The target was large ribosomal subunit protein bL21c: MLYAIIEADGKQMWIEPGKYYDVNYIPGEPGDYIQFNKVLVLRQENDIYVGKPCIQSIIIKAKILKHLKSKKITVFKIKPKKNSRKKQGHRQKLTRLLIEEFYNQI

We began with this antibody Fv, its VH and VL each numbered sequentially: VH: QVQLVQSGAEVKKPGSSVKVSCKASGYTSTDSFMSWVRQAPGQGLEYLGYIYFSNDYANYNDKFKGRVTITADKSTSTAYMELSSLRSEDTAVYYCARPKGRLLGIGLAVWGQGTMVTVSS VL: DVVMTQSPLSLPVTLGQPASISCRSSQSLLDSNGNNWLYWFQQRPGQSPRRLIYKASNRDSGVPDRFSGSGSGTDFTLKISRVEAEDVGVYYCMQHFPTPATFGQGTKLEIK

Every structure and binding effect here was computed, not measured.

## Design 1

We started with VH Tyr52Asp and VL Lys55Leu/Pro98Trp. The tyrosine had rested against target Leu2 and Pro17 and hydrogen-bonded to the Phe102 backbone, the lysine had bonded to target Gln105, and the proline had touched target Tyr33.

The design ranked worse than its parent, the starting Fv. No reliable complex emerged, so lost aromatic packing was only one possible explanation.

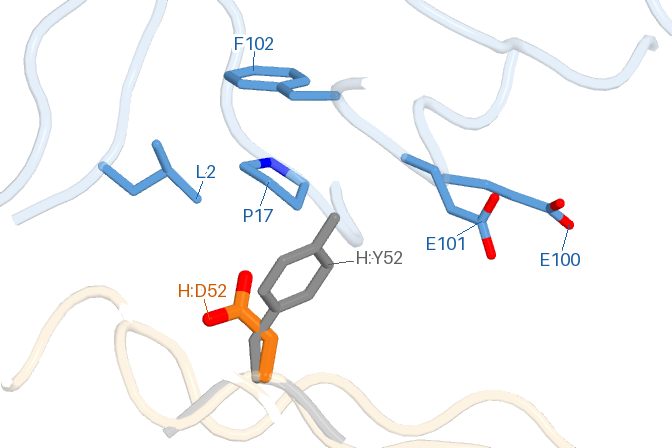
VH Tyr52Asp overlaid on the parent's pose near target Leu2, Pro17 and Phe102, with the old side chain gray, the new one orange and target residues blue. Throughout, dashed lines are the polar contacts of just the one model drawn; a bond that most other predictions lack is treated as absent in the text.

## Design 2

Next, VH Tyr52Asn replaced the same tyrosine, while VL Ser32Ile replaced a serine hydrogen-bonded to target Gln35 and Asn37.

Predicted binding was weaker, and the pose was uncertain. Either edit could have hurt: asparagine lacks the ring's broad surface, and isoleucine's side chain cannot form hydrogen bonds.

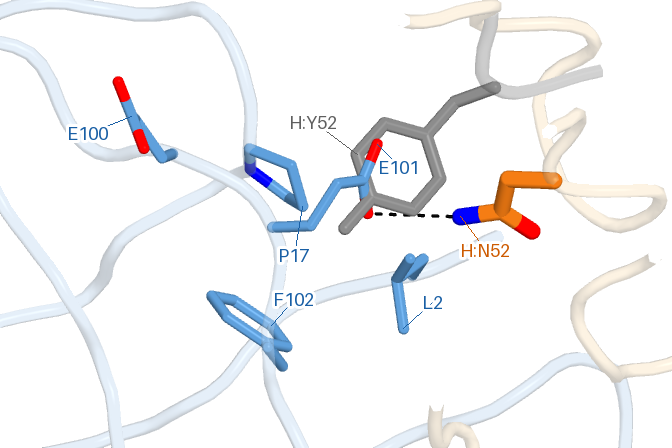
VH Tyr52Asn near target Leu2, Pro17 and Phe102.

## Design 3

VH Tyr52Asp/Tyr57Lys/Leu103Ile changed that tyrosine again, along with a second lying across target Pro17, Gly18 and Glu100 and a leucine touching target Gln44 and Asn104.

The calculation disfavored the combination and left its placement unresolved. Exchanging two rings for charges plausibly removed the cover over target Pro17, though no edit was isolated.

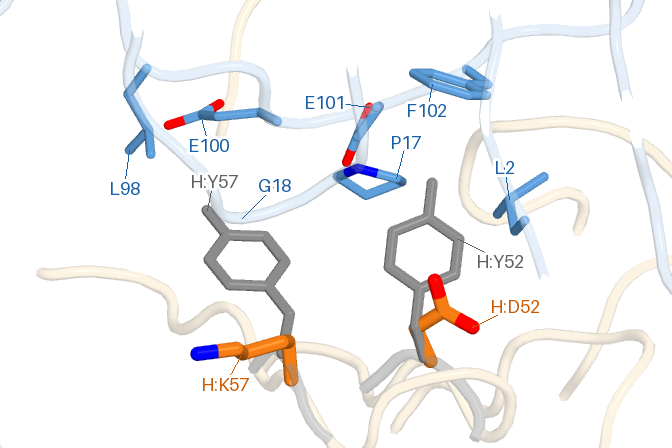
VH Tyr52Asp/Tyr57Lys overlaid on the parent's pose near target Leu2, Pro17, Gly18 and Glu100.

## Design 4

Then came VH Asp31Leu/Ser54Gln. The aspartate had hydrogen-bonded to the backbones of target Met1 and Glu45 and contacted Leu2 and Gln44; the serine had only grazed target Leu2.

The pair was predicted to diminish binding. Without a dependable structure, the cause stayed open: leucine gave up side-chain hydrogen bonding, while glutamine may have needed more room.

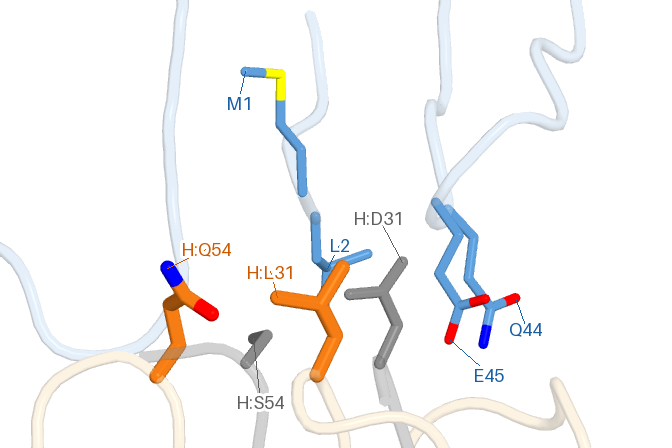
VH Asp31Leu/Ser54Gln beside target Met1, Leu2, Gln44 and Glu45.

## Design 5

A single edit, VH Thr28Arg, altered a CDR-H1 residue that had just brushed target Glu45.

Predicted binding was stronger, and this became the parent. The arginine formed a salt bridge with target Asp47, and VH Lys74 formed another with target Glu45, although VH Thr30 lost its bond to Glu45 and VH Asp31 released target Met1. A long, positive side chain apparently suited this acidic patch.

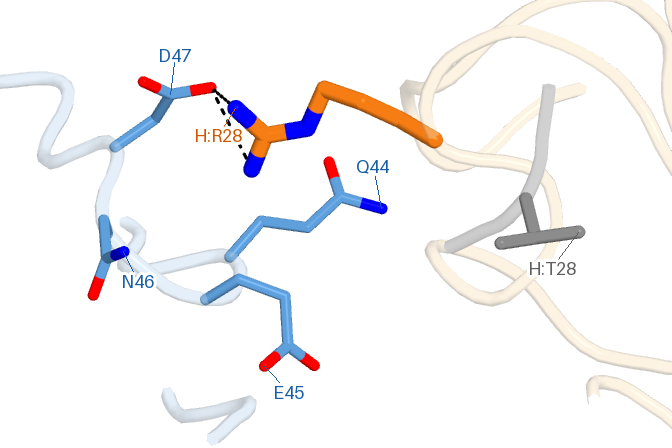
VH Thr28Arg near target Gln44, Glu45 and Asp47.

## Design 6

VH Ser29Tyr/Asp31Tyr/Leu103Phe introduced three rings. In the parent, the serine had no steady contact, the aspartate bonded through its backbone to target Gln44 but sat near the like-charged Glu45, and the leucine touched target Tyr49.

This design ranked better, and all three edits were carried forward. VH Phe103 lay against target Asn104 and Ile106, while neither tyrosine found a lasting partner. VH Ile106 gained a backbone hydrogen bond to target Glu101, and VH Arg28 lost its salt bridge. Better CDR-H3 packing or relief of charge repulsion could have contributed, but the credit belonged to the set.

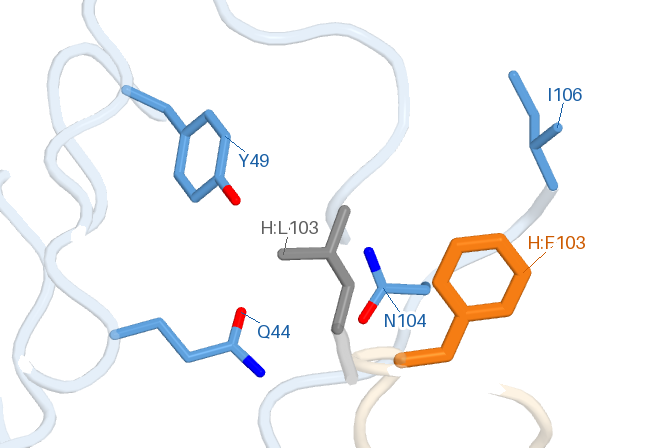
VH Leu103Phe among target Gln44, Tyr49, Asn104 and Ile106.

## Design 7

VH Arg28Thr put threonine back where the arginine now had no stable target contact.

The reversal was disfavored by the calculation. Threonine made no steady contact either, and distant interactions shifted, with VL Tyr39 losing its bond to target Tyr103. Local contacts did not explain the result, though longer-range attraction between arginine and the acidic patch would fit both directions of this swap.

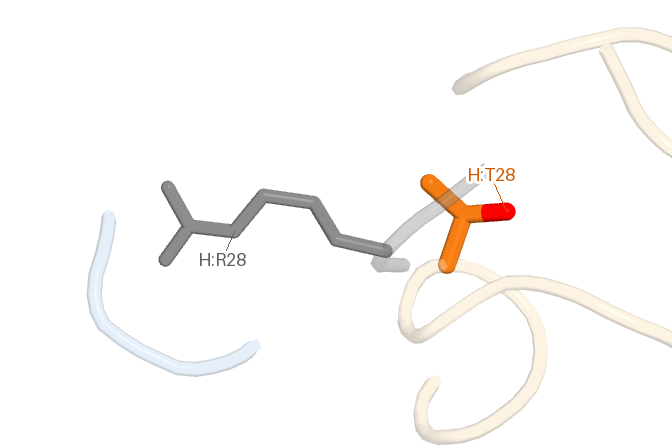
VH Arg28Thr with the parent overlaid on the new pose and no target residue close enough to draw.

## Design 8

VH Asn55Tyr/Gly105Leu enlarged two residues that met the target's main chain. The asparagine had hydrogen-bonded to target Pro17, and the glycine had paired backbone to backbone with target Phe102.

Predicted binding was far weaker, with no trustworthy pose. Such close approaches probably left little room for bulk, although either edit could have been responsible.

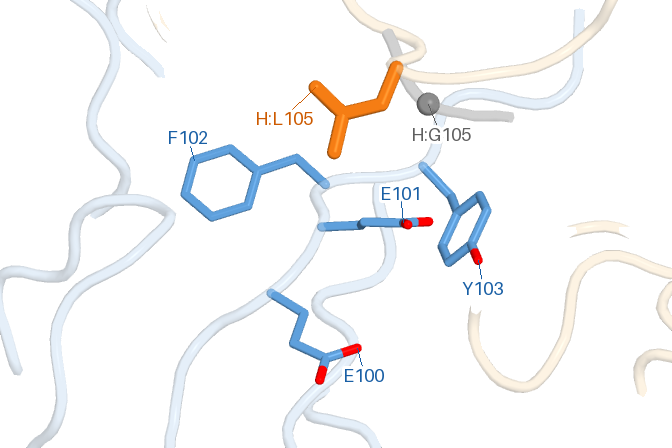
VH Gly105Leu alongside target Glu101, Phe102 and Tyr103.

## Design 9

We moved on to VH Tyr52Phe/Ser54Arg/Leu104Asn. The tyrosine still engaged target Leu2, Pro17 and Phe102, and the serine touched target Met1. The leucine nestled among target Leu2, Gln44 and Phe102, its backbone bonded to target Asn104.

The design ranked far worse and could not be placed with confidence. It removed a bonding hydroxyl, added a bulky charge and put a polar amide in a largely hydrophobic site, any of which might have been costly.

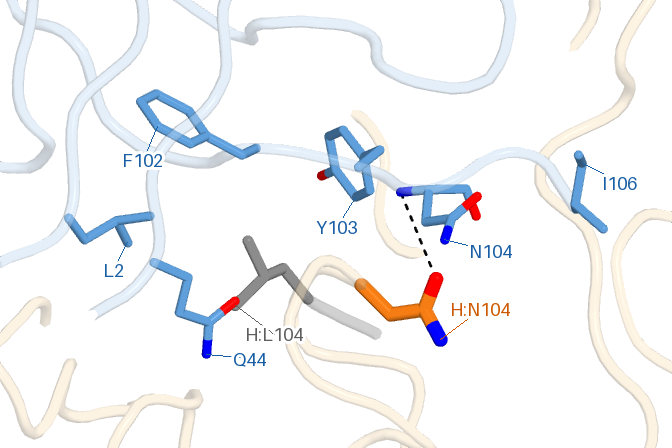
VH Leu104Asn near target Leu2, Gln44, Phe102 and Asn104.

## Design 10

VH Leu104Pro changed only that leucine, seated against target Leu2, Gln44 and Phe102.

The edit was predicted to diminish binding. Proline kept contact with target Leu2 and Phe102 and the backbone pairing with Asn104, but lost Gln44 and a further hydrogen bond to Asn104. Its shorter reach and missing backbone NH were likely reasons.

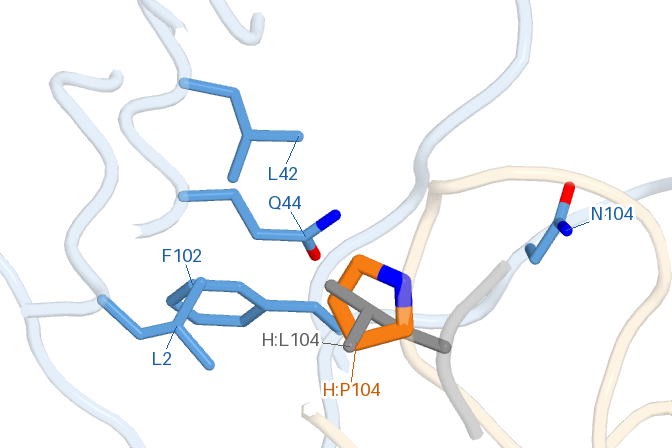
VH Leu104Pro among target Leu2, Gln44, Phe102 and Asn104.

## Design 11

VH Tyr57Asn also stood alone, replacing the CDR-H2 ring that covered target Pro17, Gly18 and Glu100.

The calculation strongly disfavored it and gave no reliable complex. A small amide presumably could not replace the flat aromatic surface, a reading also consistent with the lysine in design 3.

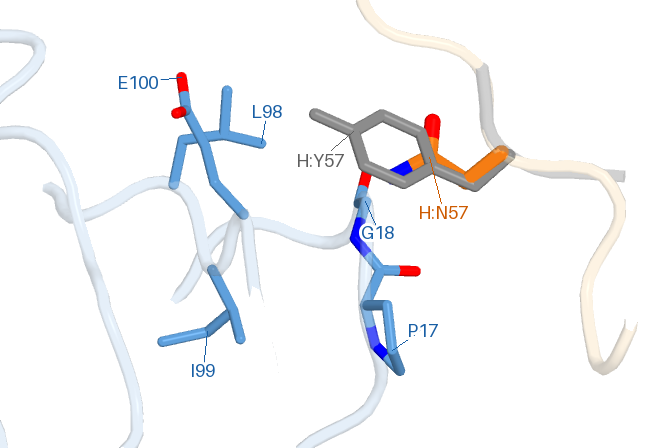
VH Tyr57Asn overlaid on the parent's pose near target Pro17, Gly18 and Glu100.

## Design 12

VH Arg102Leu/Leu104Phe/Ile106Ser reworked CDR-H3. The arginine had hydrogen-bonded to target Gln44 and Tyr49, the leucine had occupied the site by target Leu2 and Phe102, and the isoleucine had packed against and bonded to target Glu101.

Predicted binding was much weaker. VH Leu102 touched target Gln44, but the other new residues held no steady contacts, and VH Gly105 lost its pairing with target Phe102. The loop seemed to have been unseated.

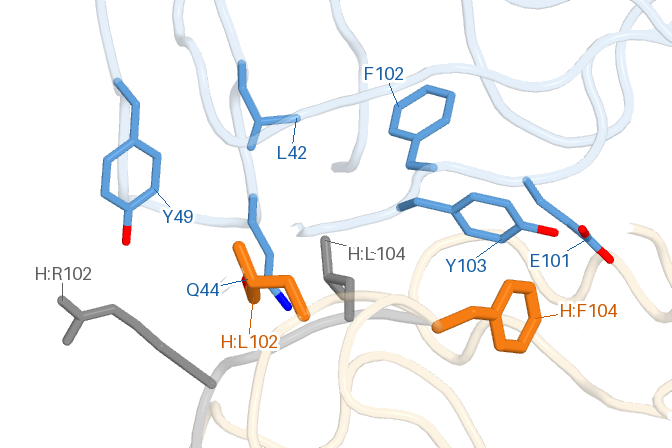
VH Arg102Leu/Leu104Phe near target Gln44, Tyr49 and Phe102, with the parent overlaid on the new pose.

## Design 13

What about VH Arg102Leu/Ile106Ser alone? This left VH Leu104 in place while changing the same partners of target Gln44, Tyr49 and Glu101.

It too ranked far worse than the parent. The new leucine merely skimmed target Gln44, and the serine hardly reached target Tyr103. These two edits therefore sufficed for a large loss, perhaps by removing support on both sides of the loop's tip.

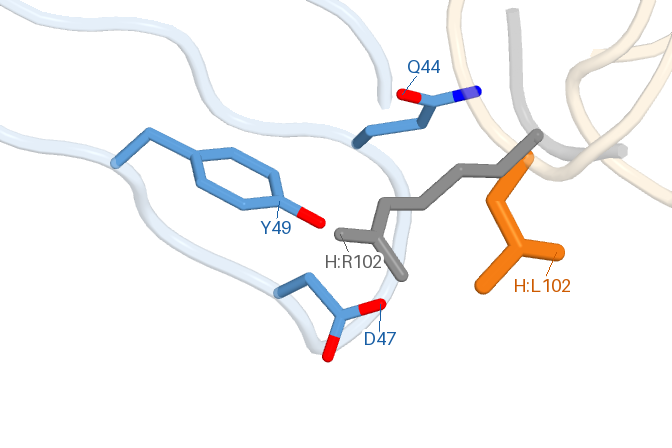
VH Arg102Leu beside target Gln44, Asp47 and Tyr49.

## Design 14

VH Tyr31Asp restored the starting residue, accompanied by VL Thr99Ser. The tyrosine had lacked a steady partner, while the threonine had touched target Tyr33 and hydrogen-bonded to Lys61 and Glu100.

The pair was predicted to boost binding, giving a new parent. VH Asp31 bonded to the backbones of target Met1 and Glu45, despite the latter's like charge. VL Ser99 kept threonine's contacts and added a hydrogen bond to target Tyr33. VH Tyr29 and Thr30 also engaged target Glu45. The richer polar network probably helped, though neither edit was tested alone.

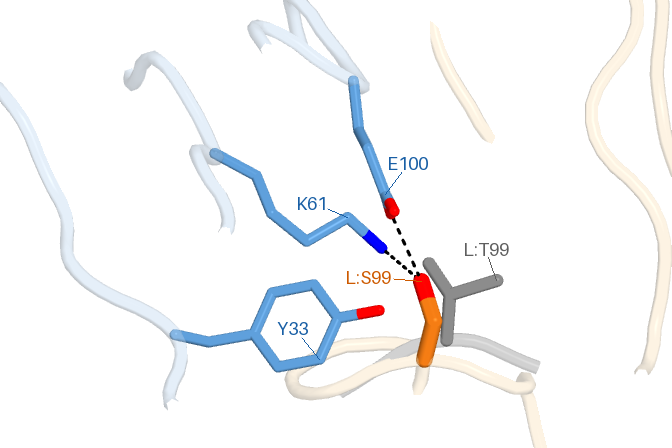
VL Thr99Ser among target Tyr33, Lys61 and Glu100.

## Design 15

VL Tyr39Asn/Tyr54Val replaced a CDR-L1 tyrosine that lightly touched target Gln105 and a framework tyrosine resting on target Ile106.

This design ranked worse. Neither replacement maintained contact, and VL Arg51 and His96 lost hydrogen bonds to target Gln105 and Glu101, respectively. Smaller side chains likely gave the target's C-terminal end less support, outweighing contacts gained in CDR-H1.

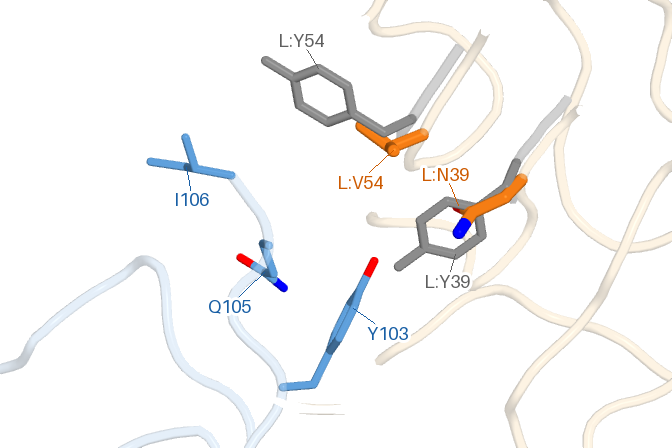
VL Tyr39Asn/Tyr54Val near target Tyr103, Gln105 and Ile106.

## What the predictions favored

Design 14 was the best overall and ranked far better than the start, carrying VH Thr28Arg/Ser29Tyr/Leu103Phe and VL Thr99Ser: VH: QVQLVQSGAEVKKPGSSVKVSCKASGYRYTDSFMSWVRQAPGQGLEYLGYIYFSNDYANYNDKFKGRVTITADKSTSTAYMELSSLRSEDTAVYYCARPKGRFLGIGLAVWGQGTMVTVSS VL: DVVMTQSPLSLPVTLGQPASISCRSSQSLLDSNGNNWLYWFQQRPGQSPRRLIYKASNRDSGVPDRFSGSGSGTDFTLKISRVEAEDVGVYYCMQHFPSPATFGQGTKLEIK

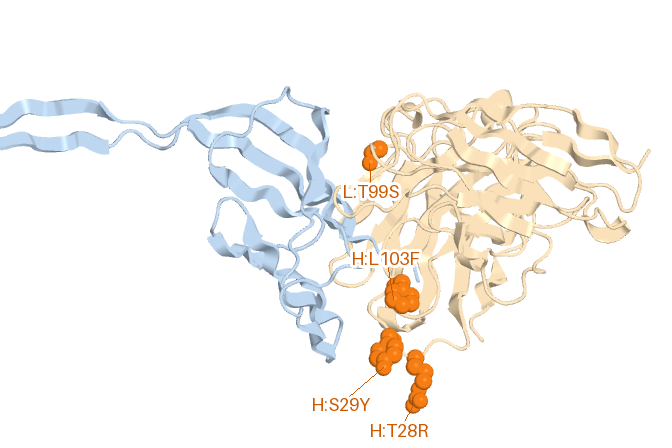
The final complex, with the target pale blue, the binder pale orange and side chains differing from the start as orange spheres.

In this confidently modelled interface, CDR-H3 paired with the target's backbone at Phe102 and Asn104. The predictions favored leucine at VH 104, offering both hydrophobic packing and a backbone NH. Around it, the best designs had a long, positive arginine at VH 102, an aromatic ring at 103, a compact glycine at 105 and a hydrophobic isoleucine at 106, each tested only in combinations.

Over target Pro17, the preference was for tyrosines, most clearly at VH 57 and, from grouped edits, at VH 52. Near target Glu45 and Asp47, arginine was favored over threonine at VH 28, even without a lasting salt bridge. Small hydrogen-bonding residues, aspartate at VH 31 and serine at VL 99, were favored together, as was keeping the VL tyrosines at 39 and 54.

The predictions argued against trading the CDR-H2 rings for small or charged residues, putting proline at VH 104, crowding the close backbone contacts, or stripping CDR-H3 of its flanking support.